# Mutating a minibinder against ribosomal protein eL31

The target is large ribosomal subunit protein eL31 from Methanococcus aeolicus.

Target sequence: MEDERIYTIPLRDVTNNSPSTKRAPRAMRKIRDFLKRHTKSDNIKIDNSINEKVWERSLNKIPARIRVKVVKEDDMVIATLIK

Starting binder: SPKEEAREEFLLYARDVAKDMVRFMKKKGIPLEGEEYKKMAERYIKENQLREMFEKVGGSYDKLMEVFAEEVKKAQ

A model of the two together, with the target as the first chain:
Amino acid sequence: MEDERIYTIPLRDVTNNSPSTKRAPRAMRKIRDFLKRHTKSDNIKIDNSINEKVWERSLNKIPARIRVKVVKEDDMVIATLIK
Amino acid sequence: SPKEEAREEFLLYARDVAKDMVRFMKKKGIPLEGEEYKKMAERYIKENQLREMFEKVGGSYDKLMEVFAEEVKKAQ
Repeated sequence: MEDERIYTIPLRDVTNNSPSTKRAPRAMRKIRDFLKRHTKSDNIKIDNSINEKVWERSLNKIPARIRVKVVKEDDMVIATLIK
Repeated sequence: SPKEEAREEFLLYARDVAKDMVRFMKKKGIPLEGEEYKKMAERYIKENQLREMFEKVGGSYDKLMEVFAEEVKKAQ
């Protein structure tokens, strides 16, 4: 049985607090850190759908928040985008 | 330059991923050297698409492997 959870991760603080060239990378760091804290796992696989969403417009135009589905299998965590 | 700044910031993210890899390998008792290290580093880079994202800002796979090796060395 898979254990699924849905998270909404706010990213507006990254936009507000980051120079434009650093926003997309910092958004990725926040997402990963959030998932580590909430799943208590170091083995996190961030699906390409999340990467595409964060980078789709430009380095400096990230979404205000991102919704993700998280599935925990054994000691691996897989996060995918919910549109 | 804007791309150079983006590359530098992305490498901080890549270091976070490498640190997670090292922590996981230590927890599982997987050696931080040799073929086991190489396979795990390639797996983490591939499964988190680090190469593809880094190349968008002009980065290289070799630089990603260099960063992973640095984090492993720090952990020994």

All structures and effects described here are computed predictions, not measurements.

## Design 1: Lys63→Arg

Does Lys63→Arg weaken predicted binding?

Result: No, it looks unaffected. Neither side chain at this helix 4 position keeps contact with the target, which probably explains the indifference. The starting binder remains the working design.

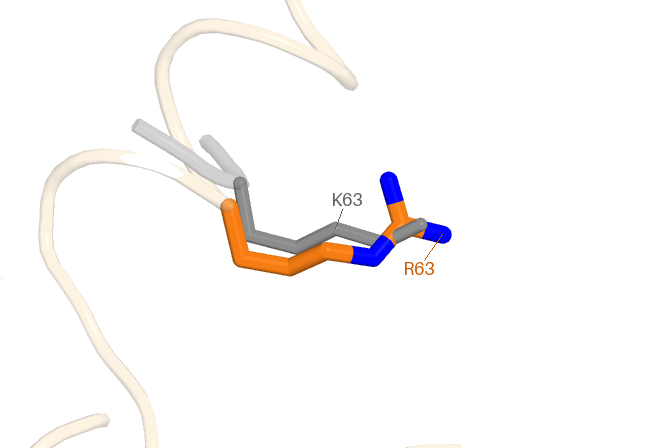
Lys63→Arg, with the old side chain gray and the new orange; target residues, blue elsewhere, are too distant to appear. Throughout, dashed lines are the polar contacts of just the one model drawn; a bond that most other predictions lack is treated as absent in the text.

## Design 2: Phe10→Met

Is Phe10→Met a downgrade from the working design?

Result: Yes, a predicted downgrade, so Phe10 stays. In helix 1, it rests against target Trp55. Methionine touches Trp55 and target Pro25, but binder Glu9 trades its salt bridge to target Lys22 for one to Arg29. A flexible chain may suit tryptophan's flat surface less well than a ring does.

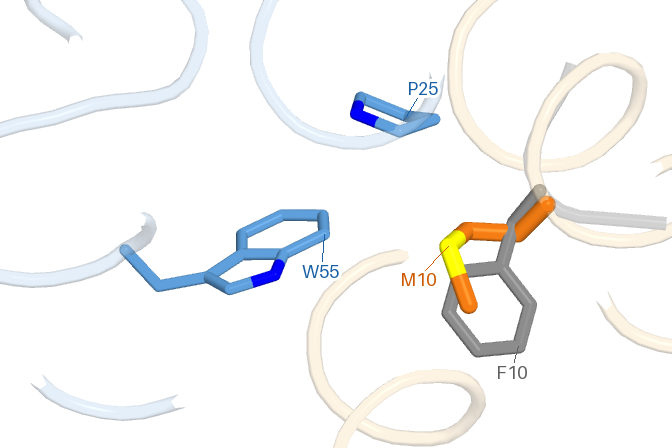
Phe10→Met beside target Pro25 and Trp55.

## Design 3: Arg23→Tyr/Lys28→Arg/Gln49→Ser

Do these mutations make the binder less sticky?

Result: Yes, far less sticky in the prediction, and they are discarded. Tyr23 gives up a salt bridge to target Asp42 for contacts with Asn43, Asp75 and Met76. Arg28 loses lysine's bridge to target Asp75, and the short Ser49 loses glutamine's hydrogen bonds to target Asn48 and Asn51. The binder shifts, and no single mutation can be blamed.

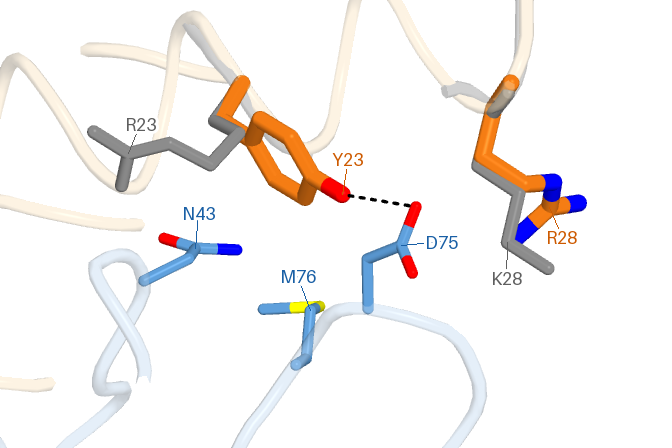
Arg23→Tyr/Lys28→Arg near target Asn43, Asp75 and Met76, with the old binder overlaid on the new pose.

## Design 4: Pro2→His/Phe24→Asn

Is this pair worse at binding than the working design?

Result: No, it is predicted to be better, and becomes the working design. His2 settles against target Thr21, which proline only grazed. Asn24 largely loses phenylalanine's packing against target Asn43 and Asp75, while binder Lys27 gains a salt bridge to target Asp42. Either mutation could account for the gain.

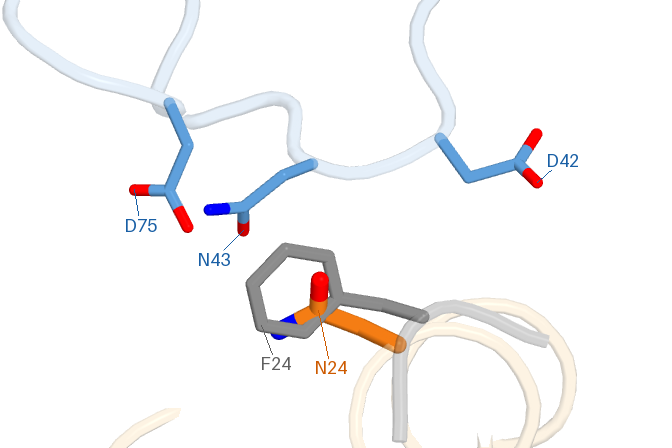
Phe24→Asn near target Asp42, Asn43 and Asp75.

## Design 5: Tyr13→Ile/Gln49→Tyr

Judge this pair: does binding drop?

Result: Yes, predicted binding drops sharply, and neither mutation is kept. Ile13 retains target Met28 and Arg29 but touches Pro25 instead of Arg32. In the binder's loop, Tyr49 leans on target Asn48 without glutamine's hydrogen bonds. Binder Phe10 also leaves target Trp55, so lost packing and lost hydrogen bonds may both contribute.

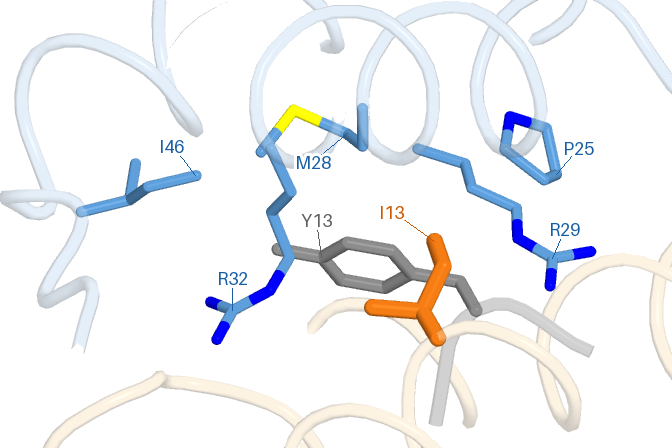
Tyr13→Ile among target Pro25, Met28, Arg29 and Arg32.

## Design 6: Leu12→Glu/Asn24→Glu/Lys28→Glu

After these mutations, does binding go down?

Result: No, predicted binding stays level, and the working design stands. Glu12 lies against target Arg29 as leucine did, while Glu24 and Glu28 make no lasting contact. Binder Lys27 picks up the salt bridge to target Asp75 that Lys28 made, perhaps offsetting that loss.

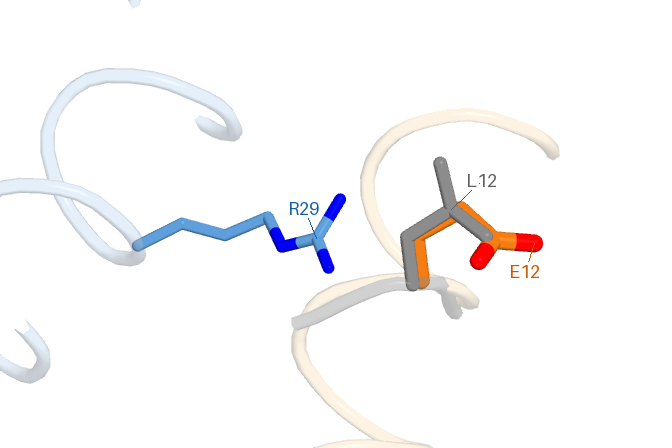
Leu12→Glu beside target Arg29.

## Design 7: Asn24→Phe/Tyr44→Gln/Val57→Leu

Does this combination weaken binding?

Result: No, it strengthens predicted binding and becomes the working design. The restored Phe24 again covers target Asn43 and Asp75. Gln44, in helix 2, loses tyrosine's hydrogen bond to target Asn43, and Leu57, in helix 3, meets target Trp55 as valine did. Larger hydrophobic side chains may fit more snugly, but the contributions are not separated.

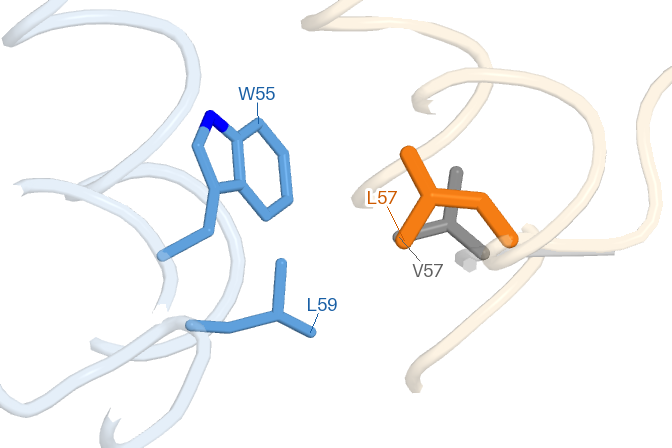
Val57→Leu beside target Trp55 and Leu59.

## Design 8: Glu5→Tyr/Val17→Glu/Gln49→Leu

Should this design count as a downgrade?

Result: Yes, a large predicted downgrade, and it is dropped. The binder cannot be placed reliably, so its new contacts are unknown. Previously, Glu5 hydrogen-bonded to target Thr21, Val17 touched target Arg32, and Gln49 hydrogen-bonded to target Asn48 and Asn51. Leucine's side chain cannot form such bonds, which is one possible cause.

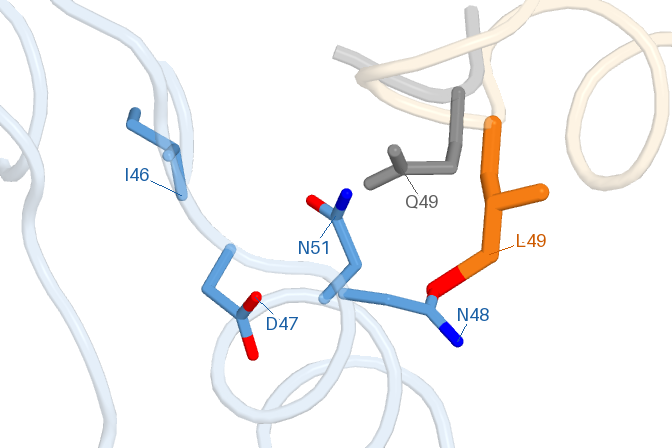
Gln49→Leu with target Ile46, Asp47, Asn48 and Asn51.

## Design 9: Tyr13→Trp/Val17→Tyr/Gln49→Leu

With these mutations, does the binder become less sticky?

Result: Yes, it is predicted to be far less sticky, and none is kept. Again no reliable arrangement emerges. Binder Tyr13 and Val17 both lay against target Arg32, where larger rings might crowd each other. The polar amide of binder Gln49 is also gone, leaving the cause unresolved.

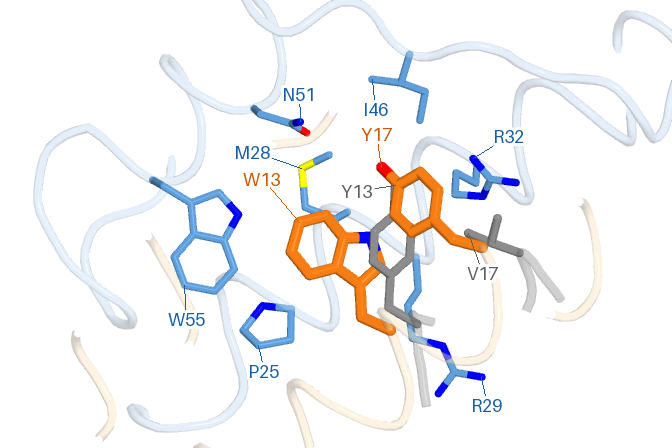
Tyr13→Trp/Val17→Tyr with target residues including Met28, Arg29 and Arg32.

## Design 10: Lys3→Leu/Glu47→Asn

Does this pair bind worse than the working design?

Result: No, the predictions are comparable, so nothing is carried forward. Binder position 3 has no lasting target contact either way. Asn47 lies against target Lys45 as glutamate did, suggesting that this contact does not require a negative charge.

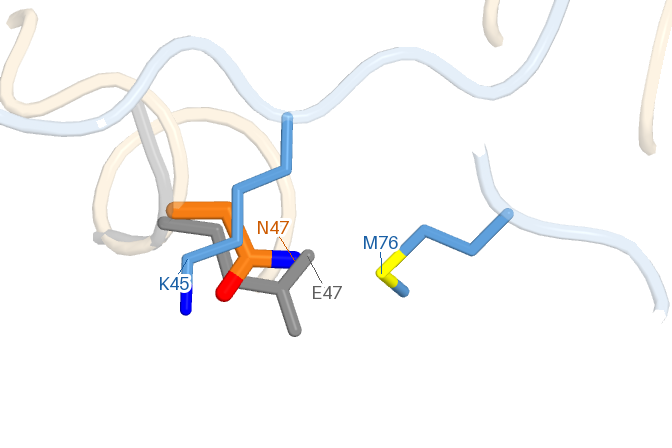
Glu47→Asn near target Lys45 and Met76.

## Design 11: Phe10→Met/Met53→Tyr

Judge these mutations: does binding fall?

Result: No, predicted binding holds steady, and the working design stays. Met10 still touches target Trp55. Tyr53 preserves packing against target Asn51 and Trp55 and adds a hydrogen bond to target Asn48. That may offset the cost of Met10 seen earlier, though the surrounding binder has changed too.

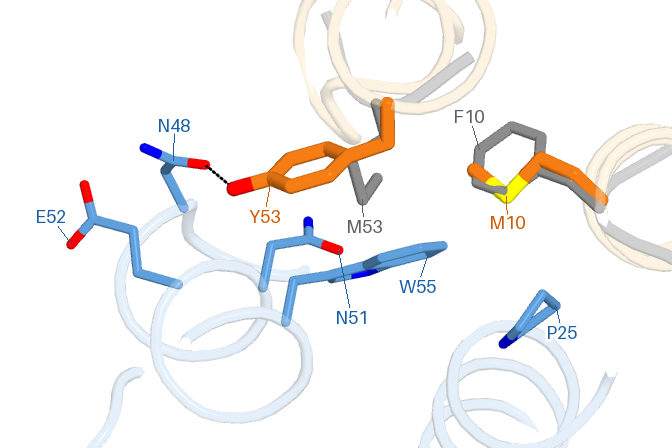
Phe10→Met/Met53→Tyr with target residues including Asn48, Asn51 and Trp55.

## Design 12: Arg23→Ser

After Arg23→Ser, does binding go down?

Result: Yes, predicted binding goes down, so Arg23 stays. Serine replaces the salt bridge to target Asp42 with a hydrogen bond. The charge pairing seems worth more, even though arginine sits near the positive target Lys36.

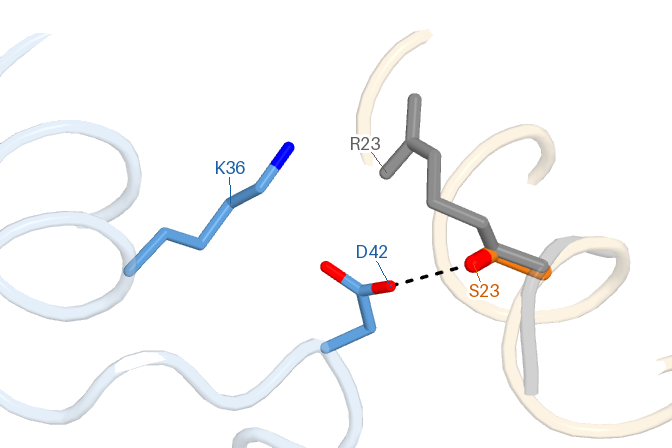
Arg23→Ser beside target Lys36 and Asp42.

## Design 13: Leu57→Met

Does Leu57→Met weaken binding?

Result: No, predicted binding looks unaffected, and Leu57 is retained. Leucine rests on target Trp55, whereas methionine only brushes Trp55 and Pro25. Binder Glu9 also loses its bridge to target Lys22. The contacts do not explain why these losses are tolerated.

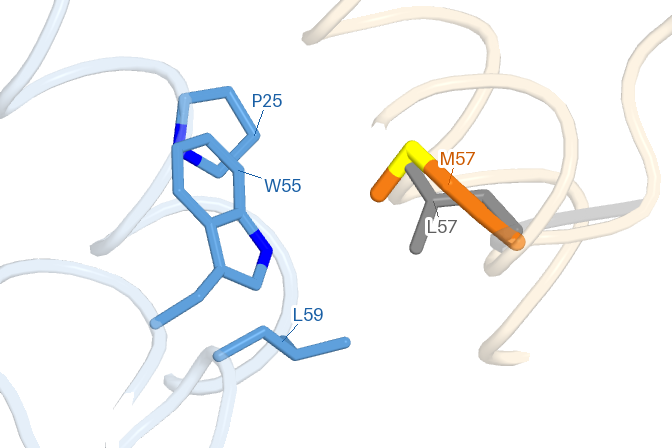
Leu57→Met near target Pro25, Trp55 and Leu59.

## Design 14: Glu47→Asp

Is Glu47→Asp a downgrade?

Result: No, it is a slight predicted upgrade and joins the working design. Both acidic side chains lie against target Lys45. The shorter one may sit more comfortably, but no changed contact accounts for the gain.

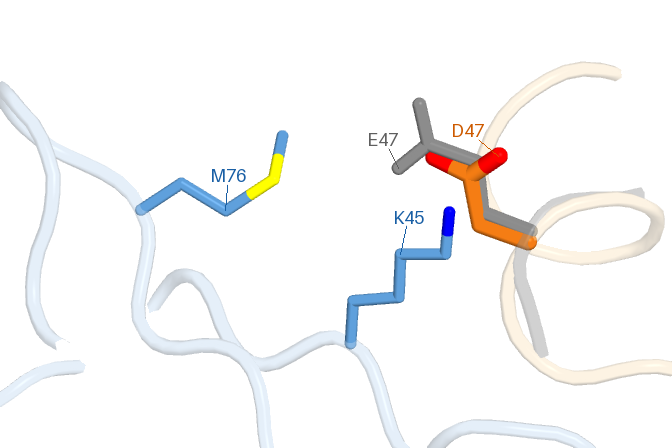
Glu47→Asp near target Lys45 and Met76.

## Design 15: Arg23→Ser/Gln44→Phe/Asp47→Asn

Does this combination leave the binder less sticky?

Result: Yes, slightly less sticky as modelled, and it is set aside. Binder positions 23 and 27 lose their salt bridges to target Asp42, and binder Gln49 loses its hydrogen bonds. Other changes may soften the loss: Phe44 rests on target Asn43, which glutamine only grazed, and Asn47 adds a backbone hydrogen bond to target Ile46.

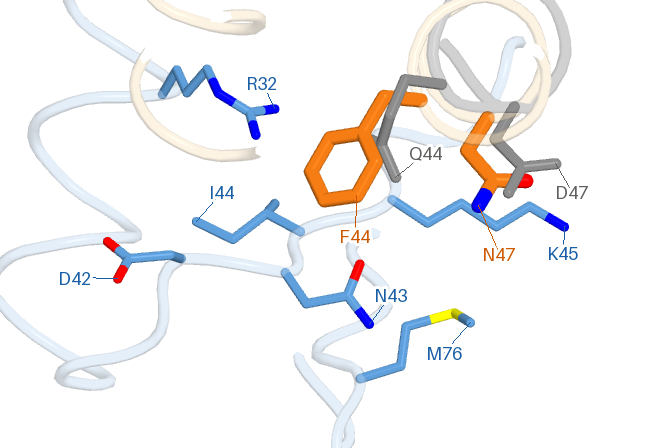
Gln44→Phe/Asp47→Asn with target residues including Asn43, Ile44 and Lys45.

## Design 16: Glu9→Trp/Gln49→His/Met53→Ser

Is this design worse at binding than the working design?

Result: Yes, it is predicted to be far worse, and is discarded. Trp9 touches target Thr21 and Leu59, abandoning glutamate's salt bridges to Lys22 and Arg26. His49 meets target Asp47 and Asn48 without hydrogen bonding, and the small Ser53 no longer reaches target Trp55. Any of these losses could matter.

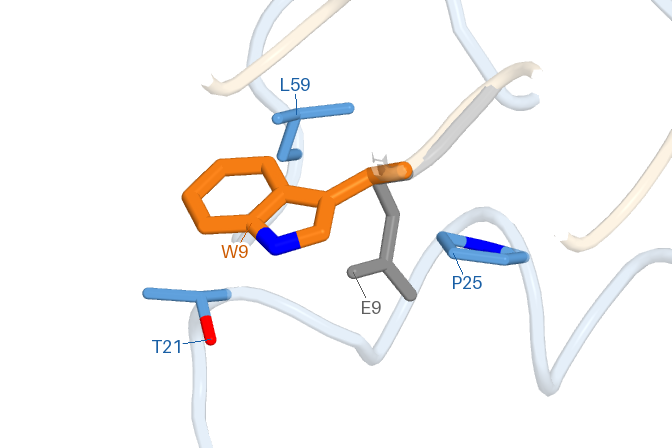
Glu9→Trp near target Thr21, Pro25 and Leu59, with the old binder overlaid on the new pose.

## Design 17: Glu9→Trp/Asp16→Tyr

Judge this pair: does binding drop?

Result: Yes, predicted binding drops steeply, and neither mutation is kept. Trp9 touches target Thr21 and Lys22, and Tyr16 gains packing and hydrogen bonds with target Asp33 and Lys36. However, the original salt bridges to target Lys22, Arg26 and Arg29 vanish. Aromatic bulk appears a poor substitute for negative charge along this positive helix.

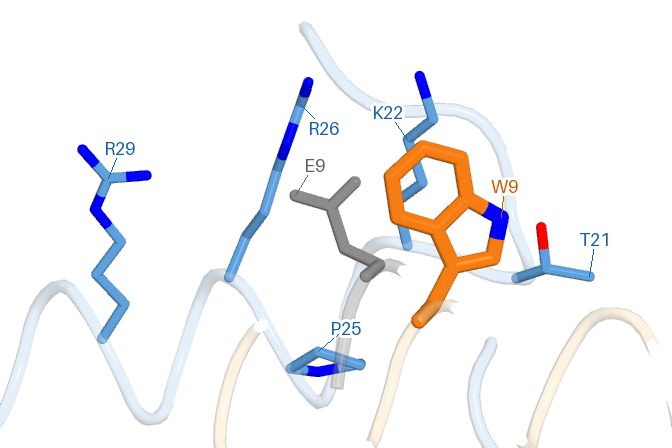
Glu9→Trp among target Thr21, Lys22, Pro25, Arg26 and Arg29.

## What the target wants from a binder

The best overall is Design 14, predicted to bind far better than the start. It carries Pro2→His/Tyr44→Gln/Glu47→Asp/Val57→Leu, with Phe24 restored.

Final binder: SHKEEAREEFLLYARDVAKDMVRFMKKKGIPLEGEEYKKMAERQIKDNQLREMFEKLGGSYDKLMEVFAEEVKKAQ

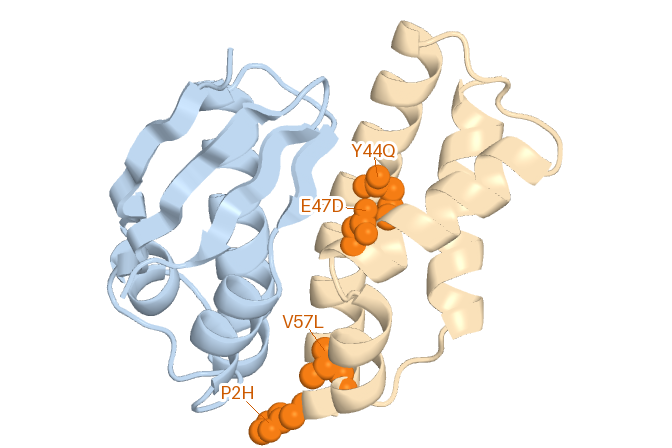
The final complex, with the target pale blue, the binder pale orange and side chains that differ from the start as orange spheres.

The predictions favor matching charges along binder helix 1. Acidic Glu9, Asp16 and Asp20 face target Lys22, Arg26, Arg29, Arg32 and Lys36, while basic binder Arg23 pairs with target Asp42. Among these, only Arg23 was tested alone.

They also favor sizeable hydrophobic side chains at binder positions 10, 53 and 57 around target Trp55, with phenylalanine preferred at 10. Binder Tyr13 appears worth keeping against target Met28, Arg29 and Arg32, as does binder Gln49 for its hydrogen bonds to target Asn48 and Asn51. Aspartate has a slight edge over glutamate at binder position 47.

The predictions argue against serine at binder position 23 and against replacing binder Glu9, Tyr13 or Gln49. Every design that replaces one of those three fares far worse, although always alongside other mutations.